The target is the archaeal DNA-directed RNA polymerase subunit Rpo5: MKIDILKHTLVPHHEIHEILSAEEVEKLLKTYKIKKEDLPQILVTDPVVKAIGAKEGDVIKIIRRSPTAGESVAYRLVVRKEII

The starting binder is a 125-residue nanobody: QVQLQESGGGLVQPGGSLRLSCAASGFTVSRYAMGWFRQAPGKEREFVAASILGGIETNYADSVKGRFTISTDNAKNTVYLQMNSLNSGDTAVYYCAATRGKSYYYSDESEYKYWGQGTQVTVSS

This is the structural model for those sequences.
Amino acid sequence: MKIDILKHTLVPHHEIHEILSAEEVEKLLKTYKIKKEDLPQILVTDPVVKAIGAKEGDVIKIIRRSPTAGESVAYRLVVRKEII
Amino acid sequence: QVQLQESGGGLVQPGGSLRLSCAASGFTVSRYAMGWFRQAPGKEREFVAASILGGIETNYADSVKGRFTISTDNAKNTVYLQMNSLNSGDTAVYYCAATRGKSYYYSDESEYKYWGQGTQVTVSS
């Protein structure tokens, strides 16, 4: 596994990380007609996951804001071990 | 059999537009991470854009942000790359790639399992 924190922080973006409630996760999965395990993953050992107190099985919402590109949203399932 | 077939490449003048298509078979594009990569002569292949799970997340290389748009048509099981404001730096073979990978690194070509054969885009005056 290769993580380069500088690549994630080199662009002047503001990122907000939120742990979704069970109800919010249910709504997300229903909206996109996917299962929780279909979400892109983030390791439980990731520094951001540790910083916000997320646990294995949590879904994190990442809000990225850029002066030039506007707002984007990403979702990540916290996992103990990546599955490829 | 998983197959990806790119089309829509061609010769275009600077400032022009082109839409690439990637027809997928053997899987449902809305269930996968779909990426576009490109390789110019003498250069390494580089990330262009990705659409995750039918657009729940989209990502673009900085060099194409604002000019290119990735989208999907689930009925046709096809991913598109709309390319506007083309310049000579966009000349390359464009590859469609797919994975059901669960990694954060969708801009990393090593994360993609399936690849198309590529379509040539040439921008010249």

The site on Rpo5 spans helix residues L28, Y32, E37 and D38, strand residues Q41, R64 and V73 to R76, and loop residues K33, I34, L39, P40 and E82 to I84. It mixes hydrophobic side chains with both kinds of charge. Numbering is sequential along each chain, with no antibody scheme. All structures and binding outcomes here are computed, not measured. The starting nanobody has no reliably modelled pose.

## Design 1: positions 57, 100 and 106

The E57->T, R100->P, Y106->V mutant should bind less avidly than the starting nanobody. It loses two charges and an aromatic ring across CDR2 and CDR3, but neither molecule has a dependable pose to explain the result.

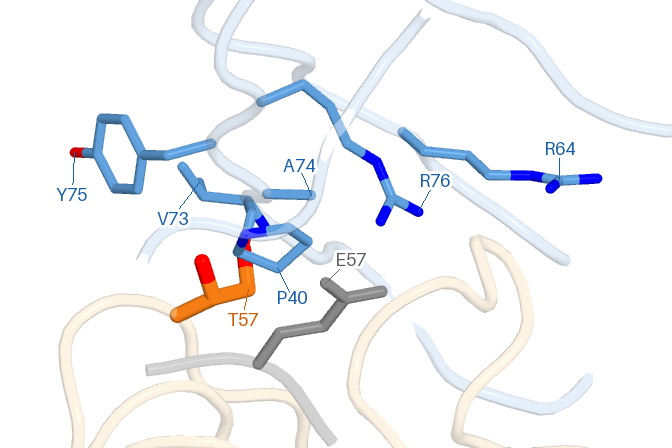
E57->T, with the old side chain gray, the new one orange, and target residues including R64, A74 and R76 blue. Here and below, any dashes link polar atoms that lie close in one sampled model; the text follows the consensus of the predictions, so the two can differ.

## Design 2: positions 33 and 102

Here the substitutions are A33->G and K102->A, and the result is a looser predicted binder than the start. Both trim side chains, in CDR1 and CDR3 respectively, and the contacts remain uncertain.

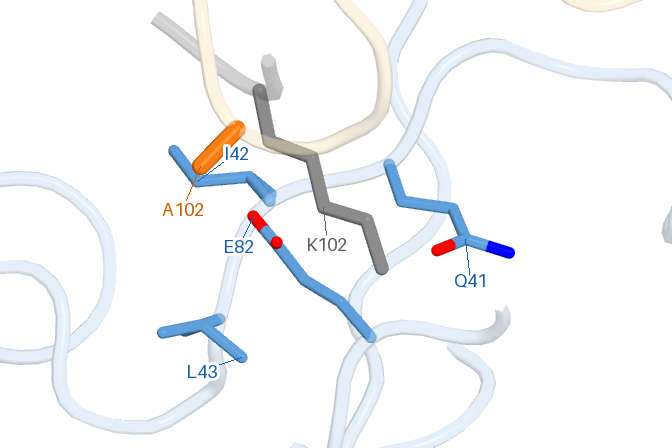
K102->A with target Q41, I42, L43 and E82, the old binder overlaid on the new pose.

## Design 3: positions 57 and 106

The E57->L, Y106->F variant's affinity is estimated to be lower than that of the start. Both positions become more hydrophobic, with no trustworthy pose to interpret.

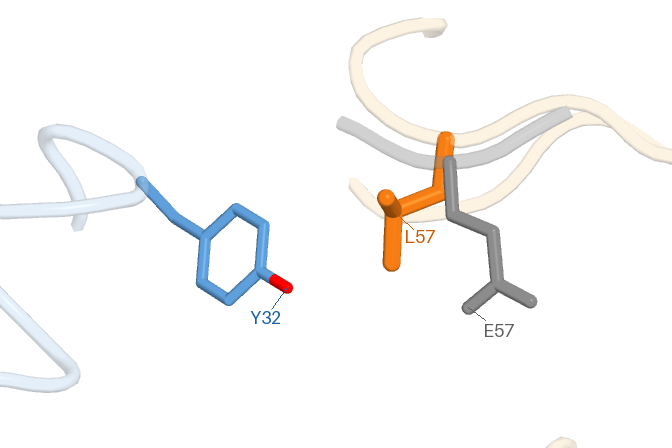
E57->L with target Y32, the old binder overlaid on the new pose.

## Design 4: positions 52 and 102

The I52->L, K102->T mutant should bind less avidly than the start. It shifts a side-chain branch in CDR2 and removes a CDR3 charge, but its placement is too uncertain to say which matters.

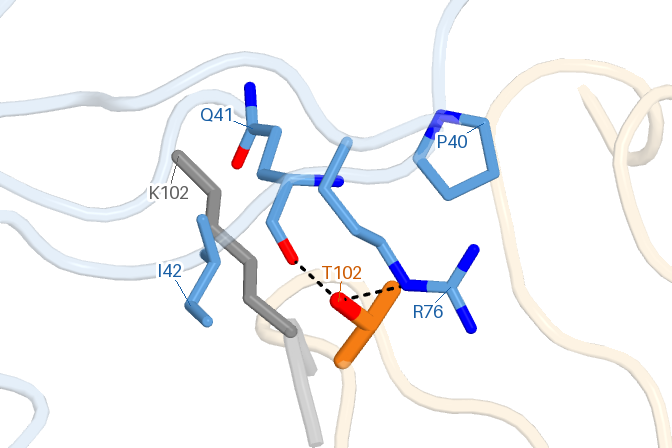
K102->T with target P40, Q41, I42 and R76, the old binder overlaid on the new pose.

## Design 5: positions 59 and 102

With N59->E and K102->L, the model gives a looser binder than the start. Net charge becomes more negative, though again no reliable contacts explain the outcome.

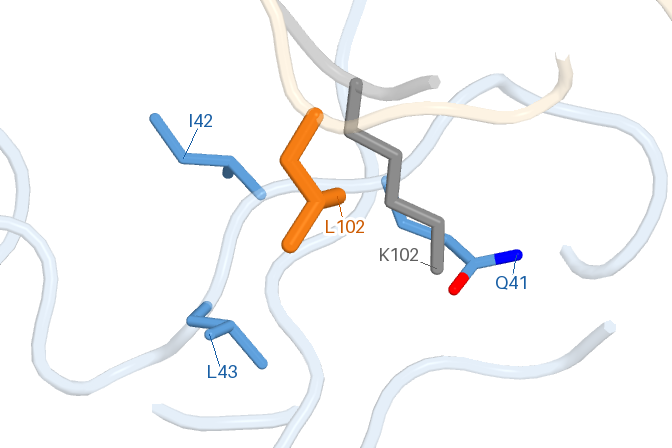
K102->L with target Q41, I42 and L43, the old binder overlaid on the new pose.

## Design 6: positions 104 and 105

The Y104->S, Y105->P variant's affinity is estimated to be higher than that of the start. A credible pose now appears, in which S104 hydrogen-bonds to target R76 and P105 makes no lasting contact. Removing two bulky rings and restricting the backbone may help CDR3 settle, although their effects cannot be separated. Both substitutions carry forward.

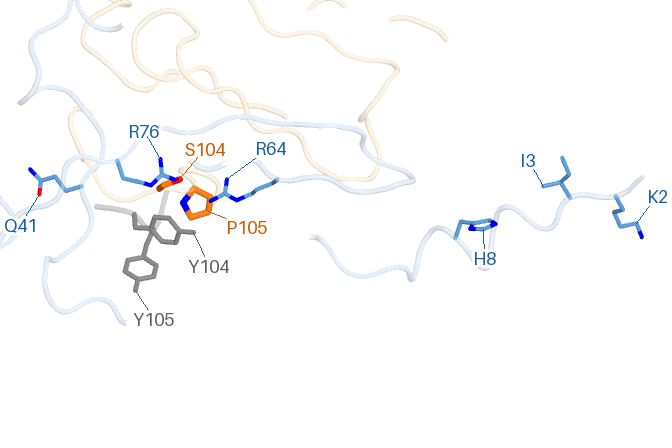
Y104->S and Y105->P with target residues including Q41, R64 and R76.

## Design 7: positions 31 and 105

The R31->K, P105->R mutant should bind more avidly than the best design so far. In CDR1, R31 lies against target D38 and forms a salt bridge with it, but also sits near the positive target K35. K31 instead hydrogen-bonds to the backbone of target K33, possibly easing that repulsion.

R105, like the proline, has no steady partner here. Elsewhere, S104 comes to rest against target R76, and Y106 loses its packing with target P40. Both substitutions stay.

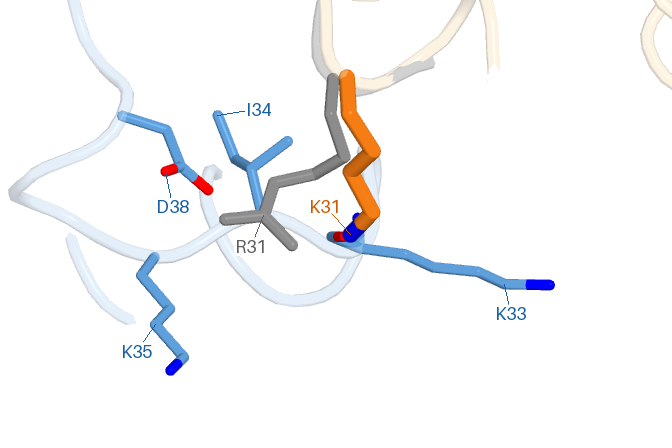
R31->K with target K33, I34, K35 and D38.

## Design 8: positions 102 and 105

Next come K102->D and R105->K, giving a looser predicted binder than the best design so far. K102 lies along target E37, D38 and Q41 and shares a backbone-to-backbone hydrogen bond with that glutamine. D102 loses these contacts and sits near target E82, suggesting that a short acid suits these acidic surroundings poorly. Neither residue at 105 makes steady contact.

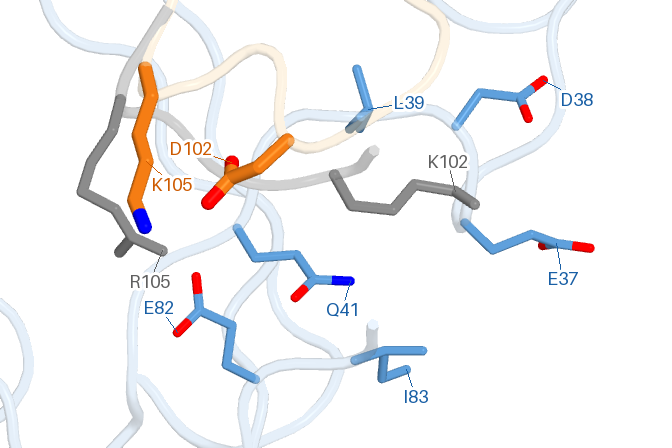
K102->D and R105->K with target residues including E37, D38, Q41 and E82.

## Design 9: positions 102 and 106

The K102->R, Y106->F variant's estimated affinity is higher than that of the best design so far. R102 keeps the positive charge and both interactions with target Q41, while trading packing against target E37 and D38 for a hydrogen bond to the E37 backbone.

Y106 only grazes target R76, whereas F106 rests against target P40, a contact that binder I52 gives up. An aromatic face is a good partner for proline, but either substitution could account for the gain. Both are kept.

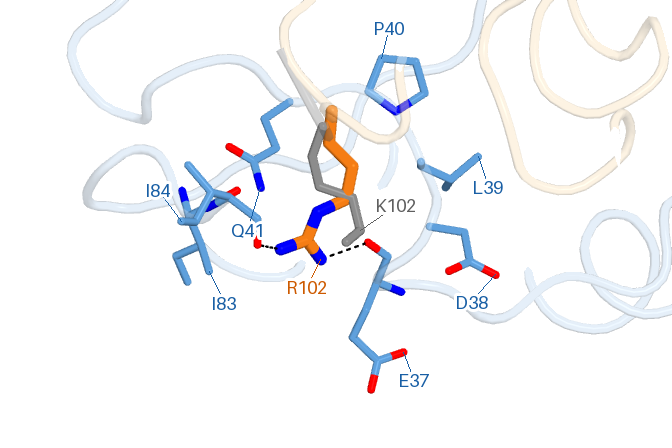
K102->R with target residues including E37, D38, P40 and Q41.

## Design 10: positions 55 and 57

The G55->Y, E57->I mutant should bind far less avidly than the best design so far. Beforehand, G55 just brushes target Y32, while E57 forms salt bridges with target R64 and R76 and lies against target A74. Afterward there is no reliable pose. Isoleucine cannot pair with those arginines, and tyrosine may not fit where glycine does.

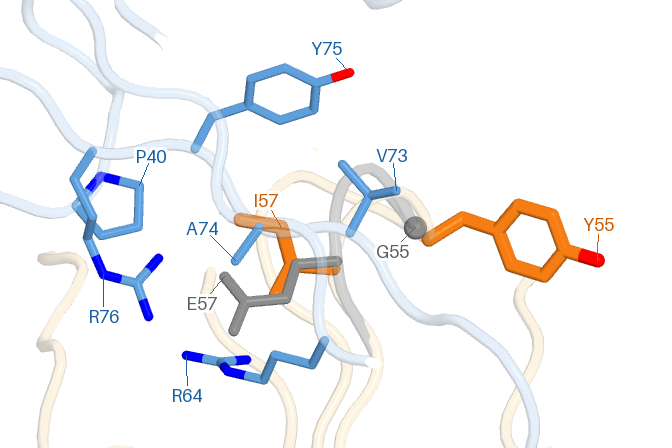
E57->I and G55->Y with target residues including R64, A74 and R76, the variant overlaid on the earlier pose.

## Design 11: positions 53 and 100

Combining L53->F with R100->I yields a much looser predicted binder than the best design so far. L53 nestles against target D38 and L39, and R100 only skims that aspartate. The variant cannot be placed confidently, so crowding by the ring and loss of a helpful charge are both just possibilities.

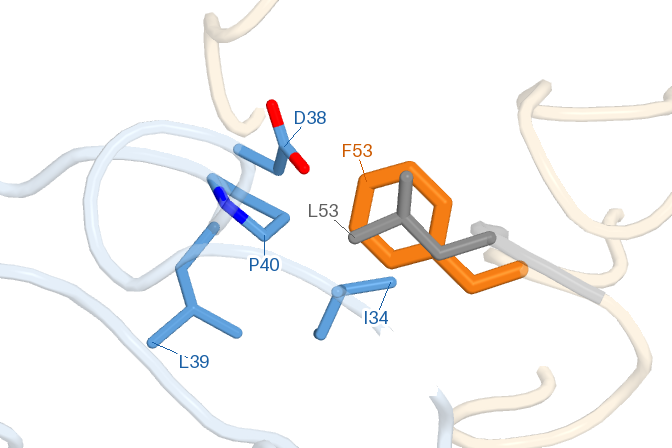
L53->F with target I34, D38, L39 and P40.

## Design 12: positions 53 and 57

The L53->F, E57->Y variant's affinity is estimated to be far below that of the best design so far. No dependable pose remains. Tyrosine lacks the charge that pairs E57 with target R64 and R76, and phenylalanine may disturb the fit against target D38 and L39.

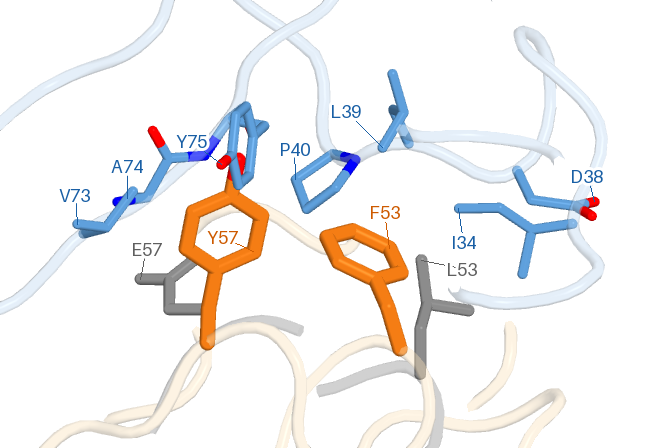
E57->Y and L53->F with target residues including D38, L39 and A74, the variant overlaid on the earlier pose.

## Design 13: positions 104 and 106

The S104->Y, F106->Y mutant should bind less avidly than the best design so far. Both positions return to their starting residues. Y104 keeps serine's contact with target R76 and adds target I42, but Y106 leaves target P40 and merely grazes target R64. The extra packing at 104 may not make up for losing the proline contact.

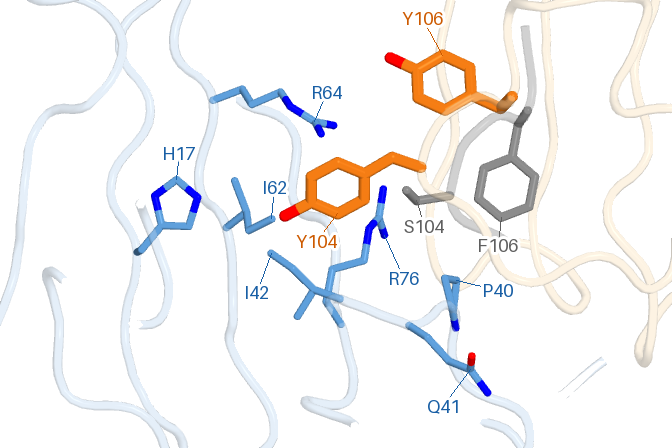
S104->Y and F106->Y with target residues including P40, I42, R64 and R76.

## Design 14: positions 56 and 57

Here I56->Y joins E57->Y, and the modelled binder is much looser than the best design so far. I56 sits on a hydrophobic patch of target L28, Y32 and Y75, next to the salt bridges made by binder E57. The two tyrosines plausibly disrupt both anchors, though the resulting pose is too uncertain to show it.

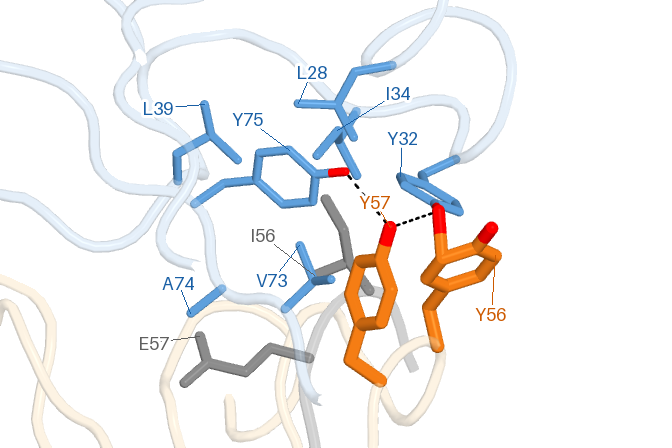
E57->Y and I56->Y with target residues including L28, Y32, A74 and Y75.

## Design 15: positions 53, 56 and 105

The L53->F, I56->Y, R105->Y variant's estimated affinity is far lower than that of the best design so far. In that design, L53 and I56 supply aliphatic packing, and R105 by now forms a salt bridge with target E82. The variant has no convincing pose even with E57 intact, which suggests that the glutamate alone is not enough.

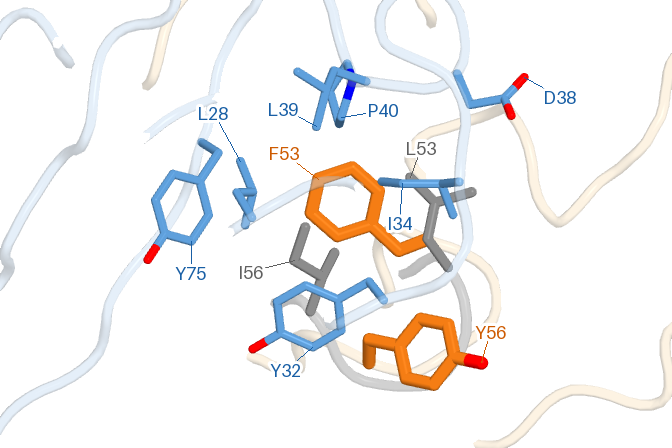
L53->F and I56->Y with target residues including L28, Y32, L39 and Y75.

## Design 16: positions 53 and 106

The L53->V, F106->S mutant should bind far less avidly than the best design so far. V53 still meets target D38 but exchanges target L39 for I34, and S106 loses the ring's contact with target P40. Binder I52 picks up that proline, while K31 loses its hydrogen bond to target K33. The smaller side chains probably fill the interface less well.

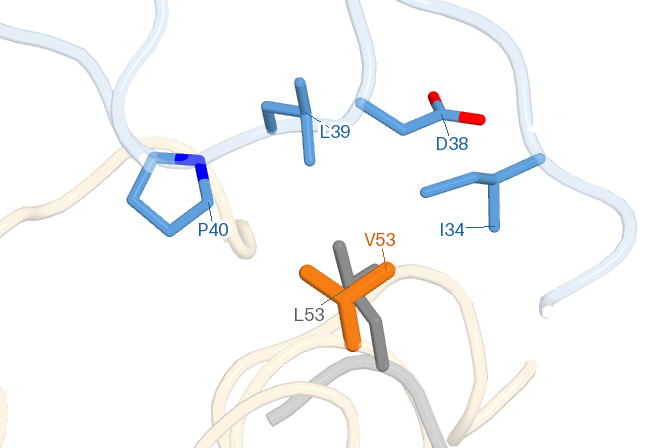
L53->V with target I34, D38, L39 and P40.

## Design 17: positions 99, 101 and 109

With T99->M, G101->A and E109->P, the prediction is a tighter binder than the best design so far. Unlike the glycine, A101 lightly touches target D38, L39 and P40, while positions 99 and 109 have no steady contact before or after. Binder I52 regains target P40, and R102 loses its hydrogen bond to the target E37 backbone.

These shifts do not clearly explain the gain, though alanine and proline might stiffen CDR3 in a useful shape. All three substitutions are kept.

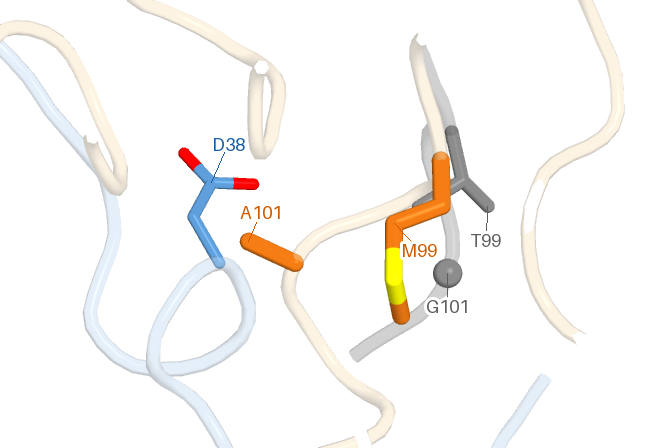
G101->A and T99->M with target D38, the old binder overlaid on the new pose.

## What the predictions favor

Design 17 is the best overall: QVQLQESGGGLVQPGGSLRLSCAASGFTVSKYAMGWFRQAPGKEREFVAASILGGIETNYADSVKGRFTISTDNAKNTVYLQMNSLNSGDTAVYYCAAMRARSSRFSDPSEYKYWGQGTQVTVSS

It carries R31->K, T99->M, G101->A, K102->R, Y104->S, Y105->R, Y106->F and E109->P. It is predicted to bind far better than the start, with moderate confidence in the modelled interface.

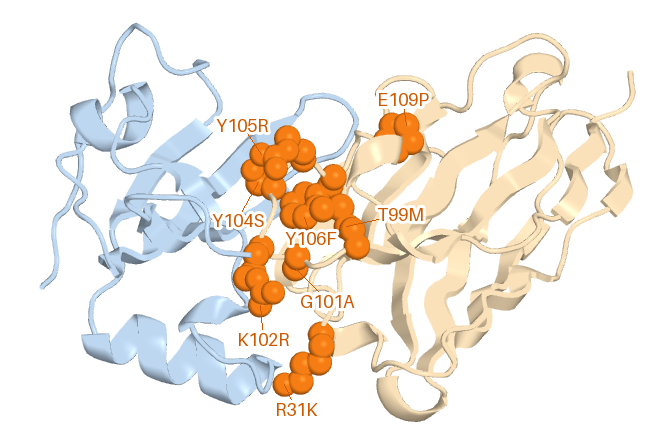
The final complex, with the target pale blue, the binder pale orange, and side chains that differ from the start as orange spheres.

In CDR2, the predictions favor aliphatic side chains beside an acid. I52 meets target P40, L53 covers target I34, D38 and L39, and I56 sits on target L28, Y32 and Y75. E57 bridges target R64 and R76.

In CDR3, they favor long positive side chains, with R102 along target E37, D38 and Q41 and R105 paired with target E82. A small S104 against target R76 and an aromatic F106 on target P40 complete that loop's contacts, while CDR1's K31 donates a hydrogen bond to the target K33 backbone.

They disfavor aromatics at binder positions 53 and 55 to 57, losing the acid at 57, adding one at 102, and shrinking 53 and 106 together. Every design changes several residues at once, so each single-position preference is an inference.